# Nanobody variants against a DUF86 domain-containing protein

An arginine on one helix was the most distinctive residue of this site, meeting both a carboxylate and several backbone groups of the nanobody's CDR3 loop. Beside it lay a tryptophan and a largely hydrophobic stretch of helical surface. The target was a DUF86 domain-containing protein from Sphingomonadaceae. Every structure and binding effect here was computed, not measured.

Target sequence: MTLNRDIDRLELIIELIDHIRRRLTILTEEPFLRDQDEIDLTSFRLLHIGEAAHKLSEDIKARHPTVPWAAIYQMRNVISHDYPAIIPWRIWDTATTKLDELRALCRAELDNLGE

Starting nanobody: EVQLLESGGGLVQPGGSLRLSCAASGFTISDYNMSWVRQAPGKGPEWVSGIHGKIGITYYADSVQGRFTISRDNSKNTLYLQMNSLRAEDTAVYYCARDDLTPSQAFGFFGEGLSRGQGTLVTVSS

Co-folded model of the target and the binder:
Amino acid sequence: MTLNRDIDRLELIIELIDHIRRRLTILTEEPFLRDQDEIDLTSFRLLHIGEAAHKLSEDIKARHPTVPWAAIYQMRNVISHDYPAIIPWRIWDTATTKLDELRALCRAELDNLGE
Amino acid sequence: EVQLLESGGGLVQPGGSLRLSCAASGFTISDYNMSWVRQAPGKGPEWVSGIHGKIGITYYADSVQGRFTISRDNSKNTLYLQMNSLRAEDTAVYYCARDDLTPSQAFGFFGEGLSRGQGTLVTVSS
């Protein structure tokens, strides 16, 4: 069951990252920053990415010590519990520049589990 | 060499107004996203308002929307926060902050990557 839950979480992280990418590929920063609905949608997806990443098994996290696991969980906490602390240009920066390493990690872990 | 010096705090009655200033040196404020952050006694930091450096769009926390106005004077390298209709819950130390969005691998949500000054105290009390 732990292996099955990690697989579900890794797949969810990739899916959510890909939803963010599809949405933001057609936007530049200024239209995004002027659209609270886009900010909120991207924030919601980042919240769930952070939650799924936090719940990954310690074995996975130990294999990827350069990933800022504590910062990813703090991102989820701010979005979930401290909405007034959400800073719109940081949502944009995280969504457009900080997700590639996490996605690659999830893909690599799924590939390893498939063999 | 980066310095931020906040001023303009003080004691004010509920419903009053104050204008905070932040003199910046060692960098050009219009090159960076700038924020005001406050910390009330016994509480964690709370982001209050921000201005995008390049674009100039302003943002406000819900708690201050309609009462506070962020602005800047690029010729004086100075950021301002006009605070109107002050309430007791606005009592805090107010910090001017430069957003140091860096190519660091840390996620940038968490108050990390902000350079701030020593702050200026605003007390709203009868």

In the starting model, CDR3 wrapped around target Arg90 and set three phenylalanines against target Met75. Binder Asn33, His52, Tyr59 and Asp99 surrounded target Trp89. Each trial made swaps in the template, the best nanobody up to that point.

## Trial 1: His52Tyr + Phe109Leu

His52 in CDR2 hydrogen-bonded to target Glu29 and touched Leu33 and Trp89, while Phe109 in CDR3 lay against target Met75, Arg90 and Ile91. Predicted affinity fell steeply. The variant had no reliable modelled pose, so contacts could not assign the loss to either swap.

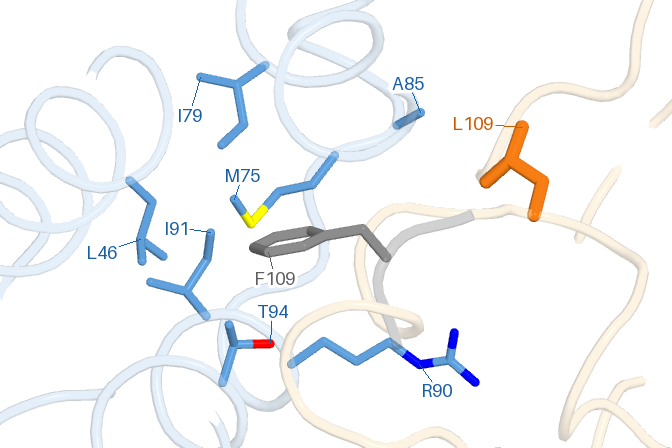
Phe109Leu overlaid on the template's pose near target Met75, Arg90 and Ile91, with the old side chain gray, the new one orange and target residues blue. Only one of the repeated predictions is pictured each time, with dashes for its possible hydrogen bonds; a bond that most other predictions lack is treated as absent in the text.

## Trial 2: Phe109Leu + Phe110Gly

Both CDR3 rings touched target Met75, with Phe110 also reaching target Ala71, Gln74 and Val78. The pair came out ahead in the prediction and became the template. Leu109 added target Ile79 and a backbone-to-backbone hydrogen bond with target Ile87, while the Gly110 backbone bonded to target Arg90. Less bulk may have let the loop settle closer.

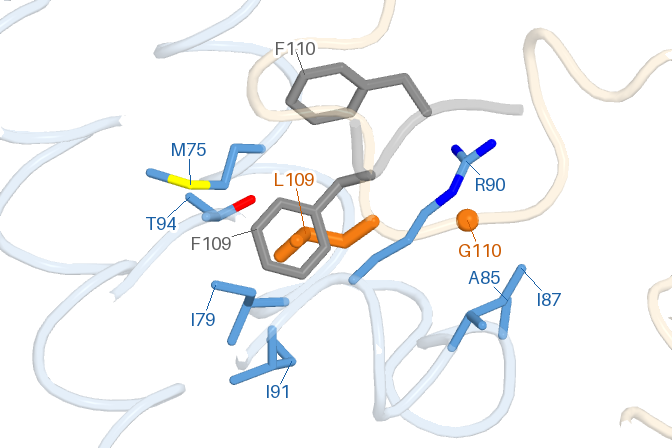
Phe109Leu + Phe110Gly beside target Met75, Ile79, Ile87 and Arg90.

## Trial 3: Gly108Ser + Gly110Leu

These CDR3 glycines held target Arg90 through their backbones. Predicted affinity rose, and both swaps were carried forward. The backbone bonds survived, Ser108 added another hydrogen bond to that arginine, and Leu110 covered target Val78, Ala85 and Ile86. The polar bond, the hydrophobic cover or both could have helped.

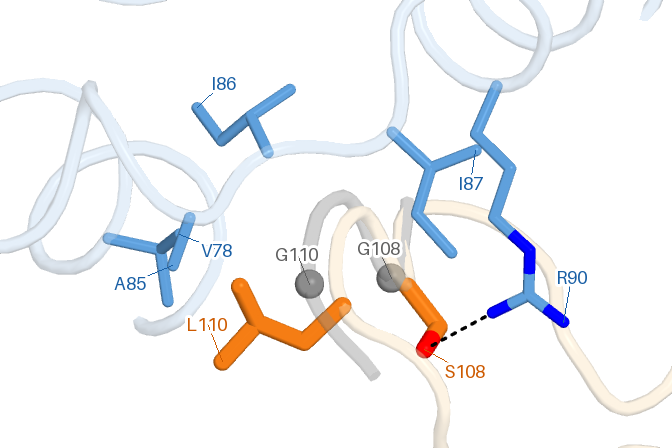
Gly108Ser + Gly110Leu with target Val78, Ala85, Ile86 and Arg90.

## Trial 4: Asn33Gly + Ile55Leu

Asn33 in CDR1 rested on target Trp89, and Ile55 in CDR2 on target Glu29 and Glu30. The variant was expected to be a weaker binder and was dropped. Leu55 kept both glutamate contacts, but Gly33 hardly reached the tryptophan, making lost packing there a plausible cause.

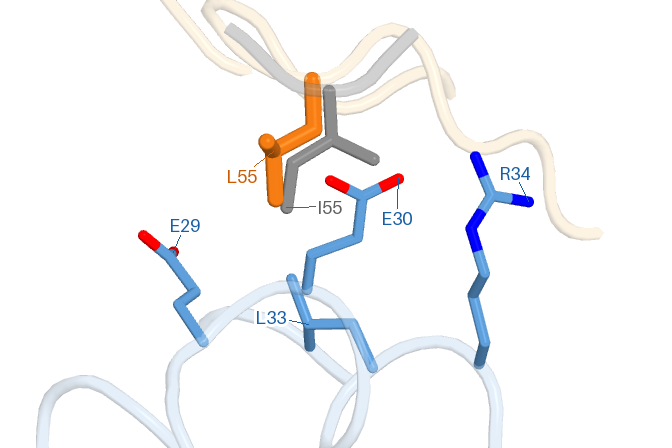
Ile55Leu near target Glu29 and Glu30.

## Trial 5: Leu109Phe + Glu112Asp + Leu114Tyr

In CDR3, Leu109 sat among target Met75, Ile79, Ile86 and Ile91. The Glu112 backbone bonded to target Arg90, which Leu114 only grazed. The combination was computed to be strongly unfavorable, and the template stood. Yet Phe109 reached further, to target Leu46 and Thr94, while Asp112 formed a salt bridge with the arginine and Tyr114 leaned on it. Apart from binder Leu110 losing target Ile86, the contacts offered little explanation.

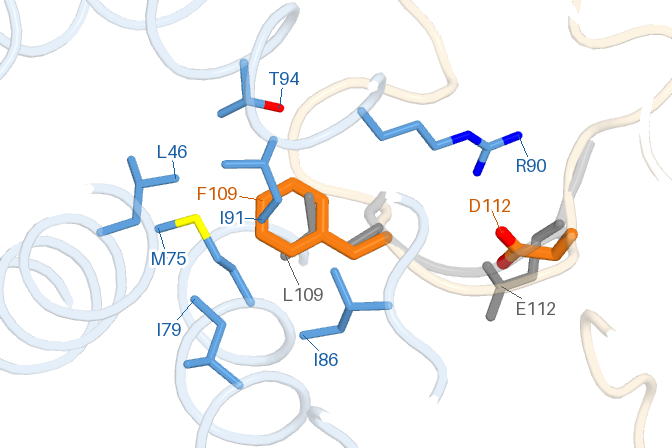
Leu109Phe + Glu112Asp among target Leu46, Met75, Arg90 and Thr94.

## Trial 6: Ile57Pro + Leu114Tyr

Ile57 in CDR2 lay across target Leu33 and Arg34, and binder Leu114 skimmed target Arg90. This pair came out far behind in the prediction and was discarded. No dependable pose emerged. Proline, which restricts the backbone and lacks an amide hydrogen, may have distorted CDR2, though the tyrosine could also have contributed.

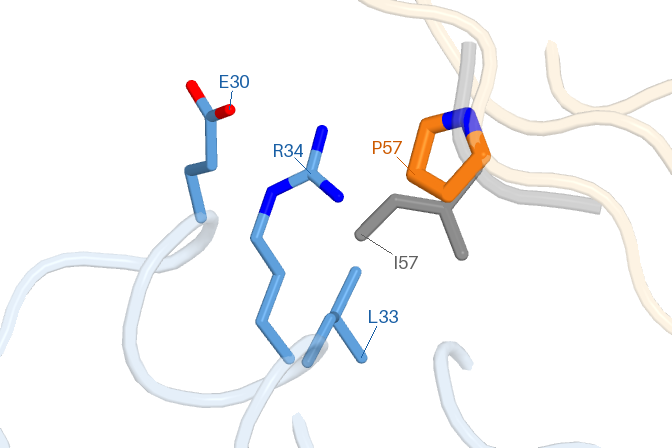
Ile57Pro overlaid on the template's pose near target Leu33 and Arg34.

## Trial 7: Leu109Ile + Gly111Lys

Binder Leu109 occupied the hydrophobic patch around target Met75, and Gly111 lightly touched target Ile87 and Arg90. Predicted affinity fell sharply, leaving the template unchanged. Ile109 gained target Val78, but both it and binder Leu110 lost target Ile86. Branching near the backbone may have shifted the loop, or the lysine's charge may have been unwelcome near the arginine.

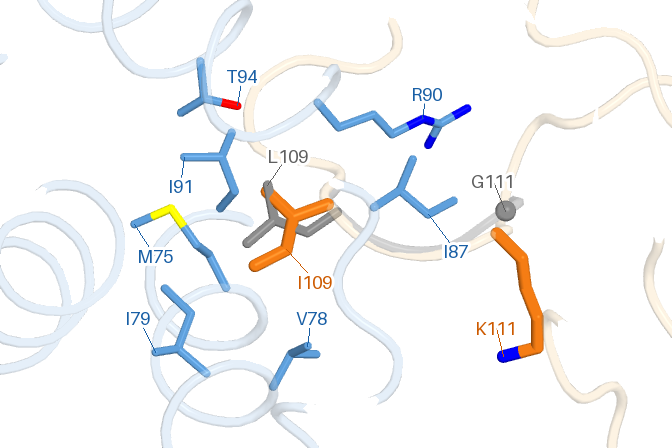
Leu109Ile + Gly111Lys with target Met75, Val78, Ile87 and Arg90.

## Trial 8: Gly50Tyr + Tyr59Leu + Leu110Val

In CDR2, Gly50 scarcely met target Trp89, while Tyr59 bonded to the backbone of target Leu33 and touched Pro88 and Trp89. Binder Leu110 covered target Val78, Ala85 and Ile86. A much weaker binder was expected, so nothing was kept. Tyr50 reached target Trp89 and bonded to Glu29, but Leu59 lacked the old hydrogen bond and Val110 lost target Ile86. Binder Asn33 also left the tryptophan, suggesting that the new ring displaced existing packing.

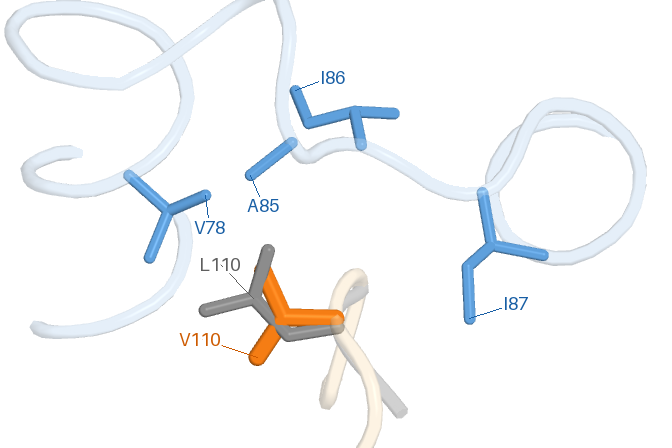
Leu110Val facing target Val78, Ala85 and Ile86.

## Trial 9: Asp99Tyr + Ser108Val + Leu110Phe

Asp99 in CDR3 hydrogen-bonded to target Trp89 and formed a salt bridge with Arg90. Binder Ser108 bonded to the same arginine, and Leu110 lay over target Val78, Ala85 and Ile86. The prediction put this variant far behind, and it was set aside. Tyr99 bonded to target Asp93, but the salt bridge and the serine's side-chain bond vanished, and Phe110 packed only against target Val78. Depriving the arginine of polar partners probably contributed.

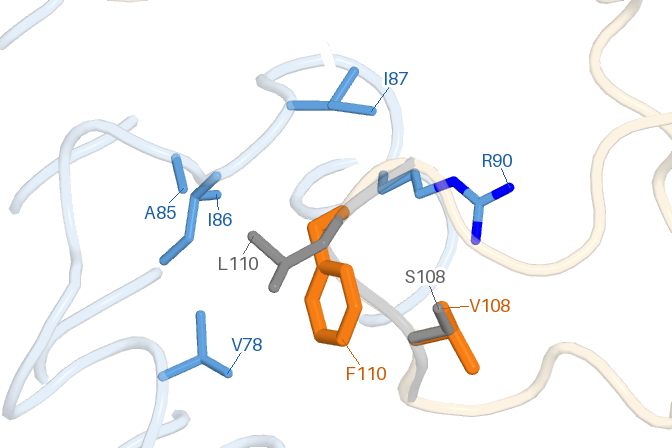
Ser108Val + Leu110Phe near target Val78, Ala85 and Arg90.

## Trial 10: Met34Trp + Ile55His

Met34 in CDR1 had marginal contact with target Trp89, and binder Ile55 touched target Glu29 and Glu30. The swaps were computed to be unfavorable and were not retained. Trp34 stayed peripheral, while His55 bonded to target Glu30 but left Glu29. Residue 34 usually points into a nanobody's core, so tryptophan may have strained the fold.

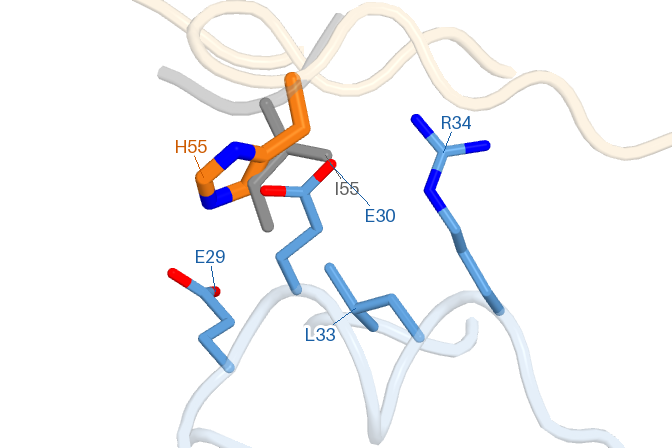
Ile55His beside target Glu29 and Glu30.

## Trial 11: Asp99Tyr + Leu101Lys + Thr102Gln

Within CDR3, Asp99 linked target Trp89 and Arg90, Leu101 touched target Asp93, and Thr102 had no lasting partner. Predicted affinity fell, and the template stayed. Tyr99 lay against target Ile87, Trp89 and Arg90 without the aspartate's polar bonds, and neither Lys101 nor Gln102 engaged steadily. As in trial 9, packing seemed a poor substitute for the salt bridge, though Asp99Tyr was never tested alone.

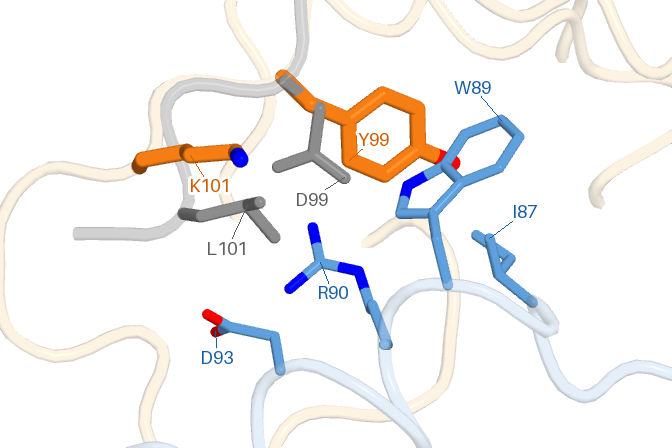
Asp99Tyr + Leu101Lys with target Trp89, Arg90 and Asp93.

## Trial 12: Gly50Val + His52Met

Binder Gly50 sat at the fringe of target Trp89, and His52 touched that ring and target Leu33 while bonding to target Glu29. The variant was expected to bind much more weakly and was dropped. Both new side chains met the tryptophan, but the hydrogen bond disappeared and binder Ile55 and Ile57 lost contacts. Bulk at position 50 may have pushed CDR2 out of place.

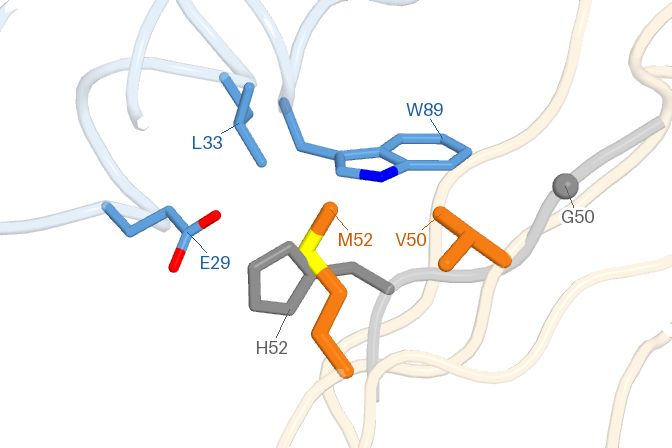
Gly50Val + His52Met around target Glu29, Leu33 and Trp89.

## Trial 13: Ile55Phe + Leu110Gly + Gly111Ile

Binder Ile55 touched target Glu29 and Glu30, Leu110 covered target Val78, Ala85 and Ile86, and Gly111 brushed target Ile87 and Arg90. Predicted affinity rose, making this the new template. Phe55 added target Leu33, Gly110 kept the backbone bond to target Arg90, and binder Leu114 settled onto target Ile87, which Ile111 only grazed. These gains may have outweighed losing the Leu110 packing and the bond from binder His52 to target Glu29.

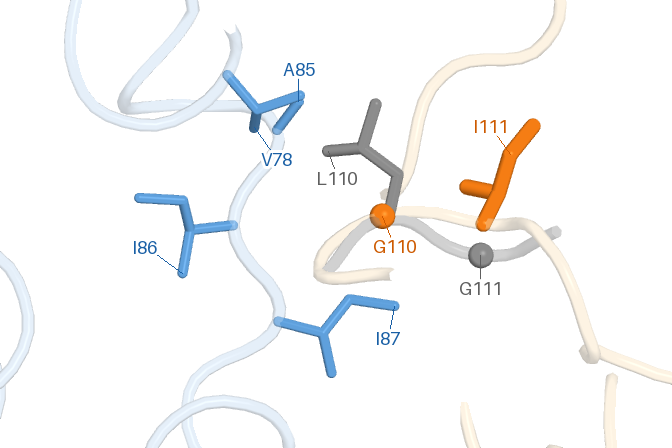
Leu110Gly + Gly111Ile near target Val78, Ala85, Ile86 and Ile87.

## Trial 14: Asn33Trp + His52Leu

Binder Asn33 and His52 flanked target Trp89, the histidine also touching target Leu33. Computed to be highly unfavorable, the pair was discarded. Trp33 reached both target residues, but Leu52 had no stable contact and binder Phe55 lost all three partners. The large indole may have wedged CDR2 away, or leucine may have been unable to replace the histidine ring.

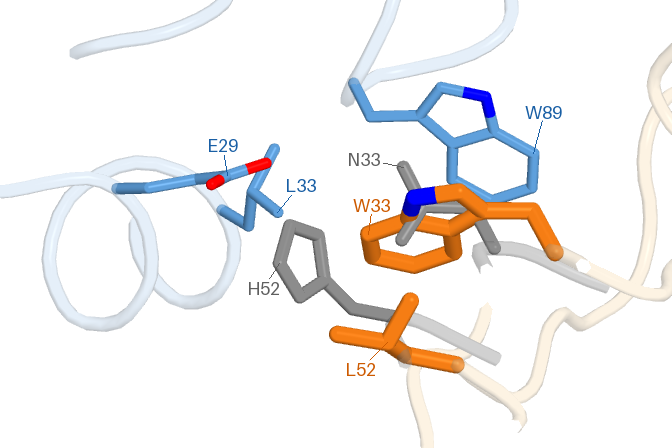
Asn33Trp + His52Leu with target Glu29, Leu33 and Trp89.

## Trial 15: Phe55Tyr + Pro103Asp

Binder Phe55 lay on target Glu29, Glu30 and Leu33, whereas Pro103 in CDR3 made no persistent contact. Predicted affinity was essentially unchanged, so the template remained. Tyr55 kept the packing and added hydrogen bonds to target Glu29 and, through its backbone, Arg34. Asp103 just reached target Lys98. The new bonds perhaps only repaid the cost of displacing water.

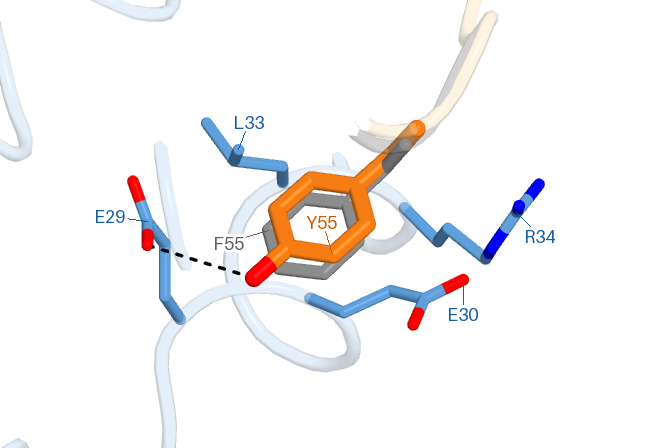
Phe55Tyr against target Glu29, Glu30, Leu33 and Arg34.

## Trial 16: Ile51Arg + Ile57Asn + Tyr59Ile

Along CDR2, Ile51 hardly touched target Trp89, Ile57 covered target Leu33 and Arg34, and Tyr59 bonded to that leucine's backbone. The variant came out behind in the prediction and was not kept. Arg51 remained marginal, Asn57 moved to target Glu30, and Ile59 touched target Leu33 and Trp89 without a hydrogen bond. Losing the hydroxyl and the hydrophobic cover at position 57 plausibly mattered.

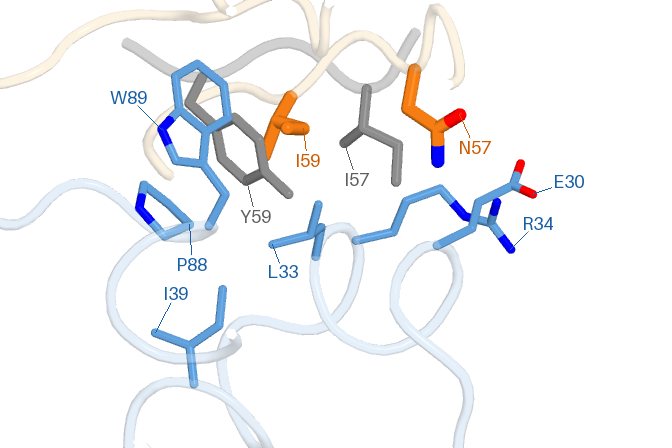
Ile57Asn + Tyr59Ile near target Glu30, Leu33, Arg34 and Trp89.

## Trial 17: Gln105Asn + Phe107Tyr + Ile111Gly

Phe107 in CDR3 nestled among target Pro68, Ala71, Ile72, Met75, Thr94 and Lys98. Binder Gln105 had no regular partner, and Ile111 skimmed target Ile87. Predicted affinity fell, and the template held. Tyr107 kept the ring's contacts and bonded to the backbone of target Lys98, while Asn105 and Gly111 made only glancing contact. Burying a hydroxyl may have been costly, but binder Leu114 also lost target Ile87, leaving the cause uncertain.

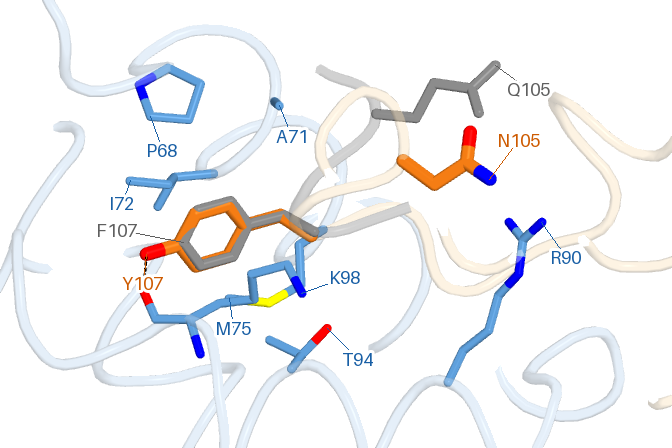
Gln105Asn + Phe107Tyr among target Pro68, Ile72, Met75, Arg90 and Lys98.

## The final design and what the predictions favored

The best design came from trial 13 and was expected to be a far stronger binder than the start. Its net swaps were Ile55Phe + Gly108Ser + Phe109Leu + Phe110Gly + Gly111Ile.

Final nanobody: EVQLLESGGGLVQPGGSLRLSCAASGFTISDYNMSWVRQAPGKGPEWVSGIHGKFGITYYADSVQGRFTISRDNSKNTLYLQMNSLRAEDTAVYYCARDDLTPSQAFSLGIEGLSRGQGTLVTVSS

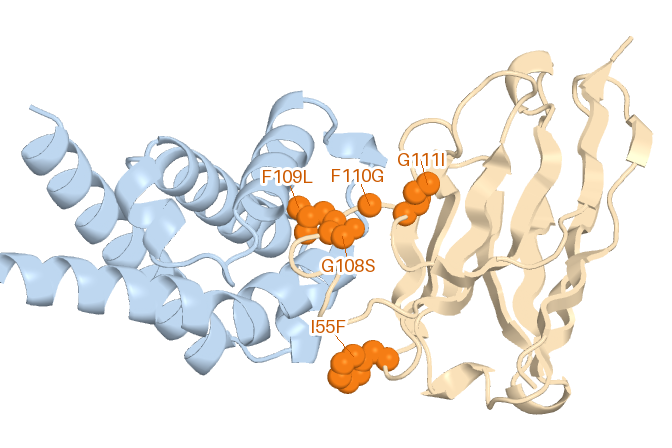
The whole final complex, with the target pale blue, the binder pale orange and side chains that differ from the start as orange spheres.

Because swaps always came in groups, preferences at single positions remained inferences. Around target Arg90, the predictions favored polar partners from the binder: the Asp99 carboxylate and the backbones of Ser108, Gly110 and Glu112. The hydrophobic surface around target Met75 suited phenylalanine at binder position 107 and leucine at 109, with glycine or leucine at 110.

Around target Trp89 and Leu33, they favored keeping binder Asn33, Gly50, His52, a hydrophobic Ile57 and a hydrogen-bonding Tyr59, with phenylalanine or tyrosine at 55. The combinations to avoid, by prediction, included those with added bulk at 33 or 50, proline or asparagine at 57, tyrosine at 99 or 114, or phenylalanine or isoleucine at 109. Extra contacts alone were a poor guide: the favored designs all fitted CDR3 around the arginine while preserving the packing around the tryptophan.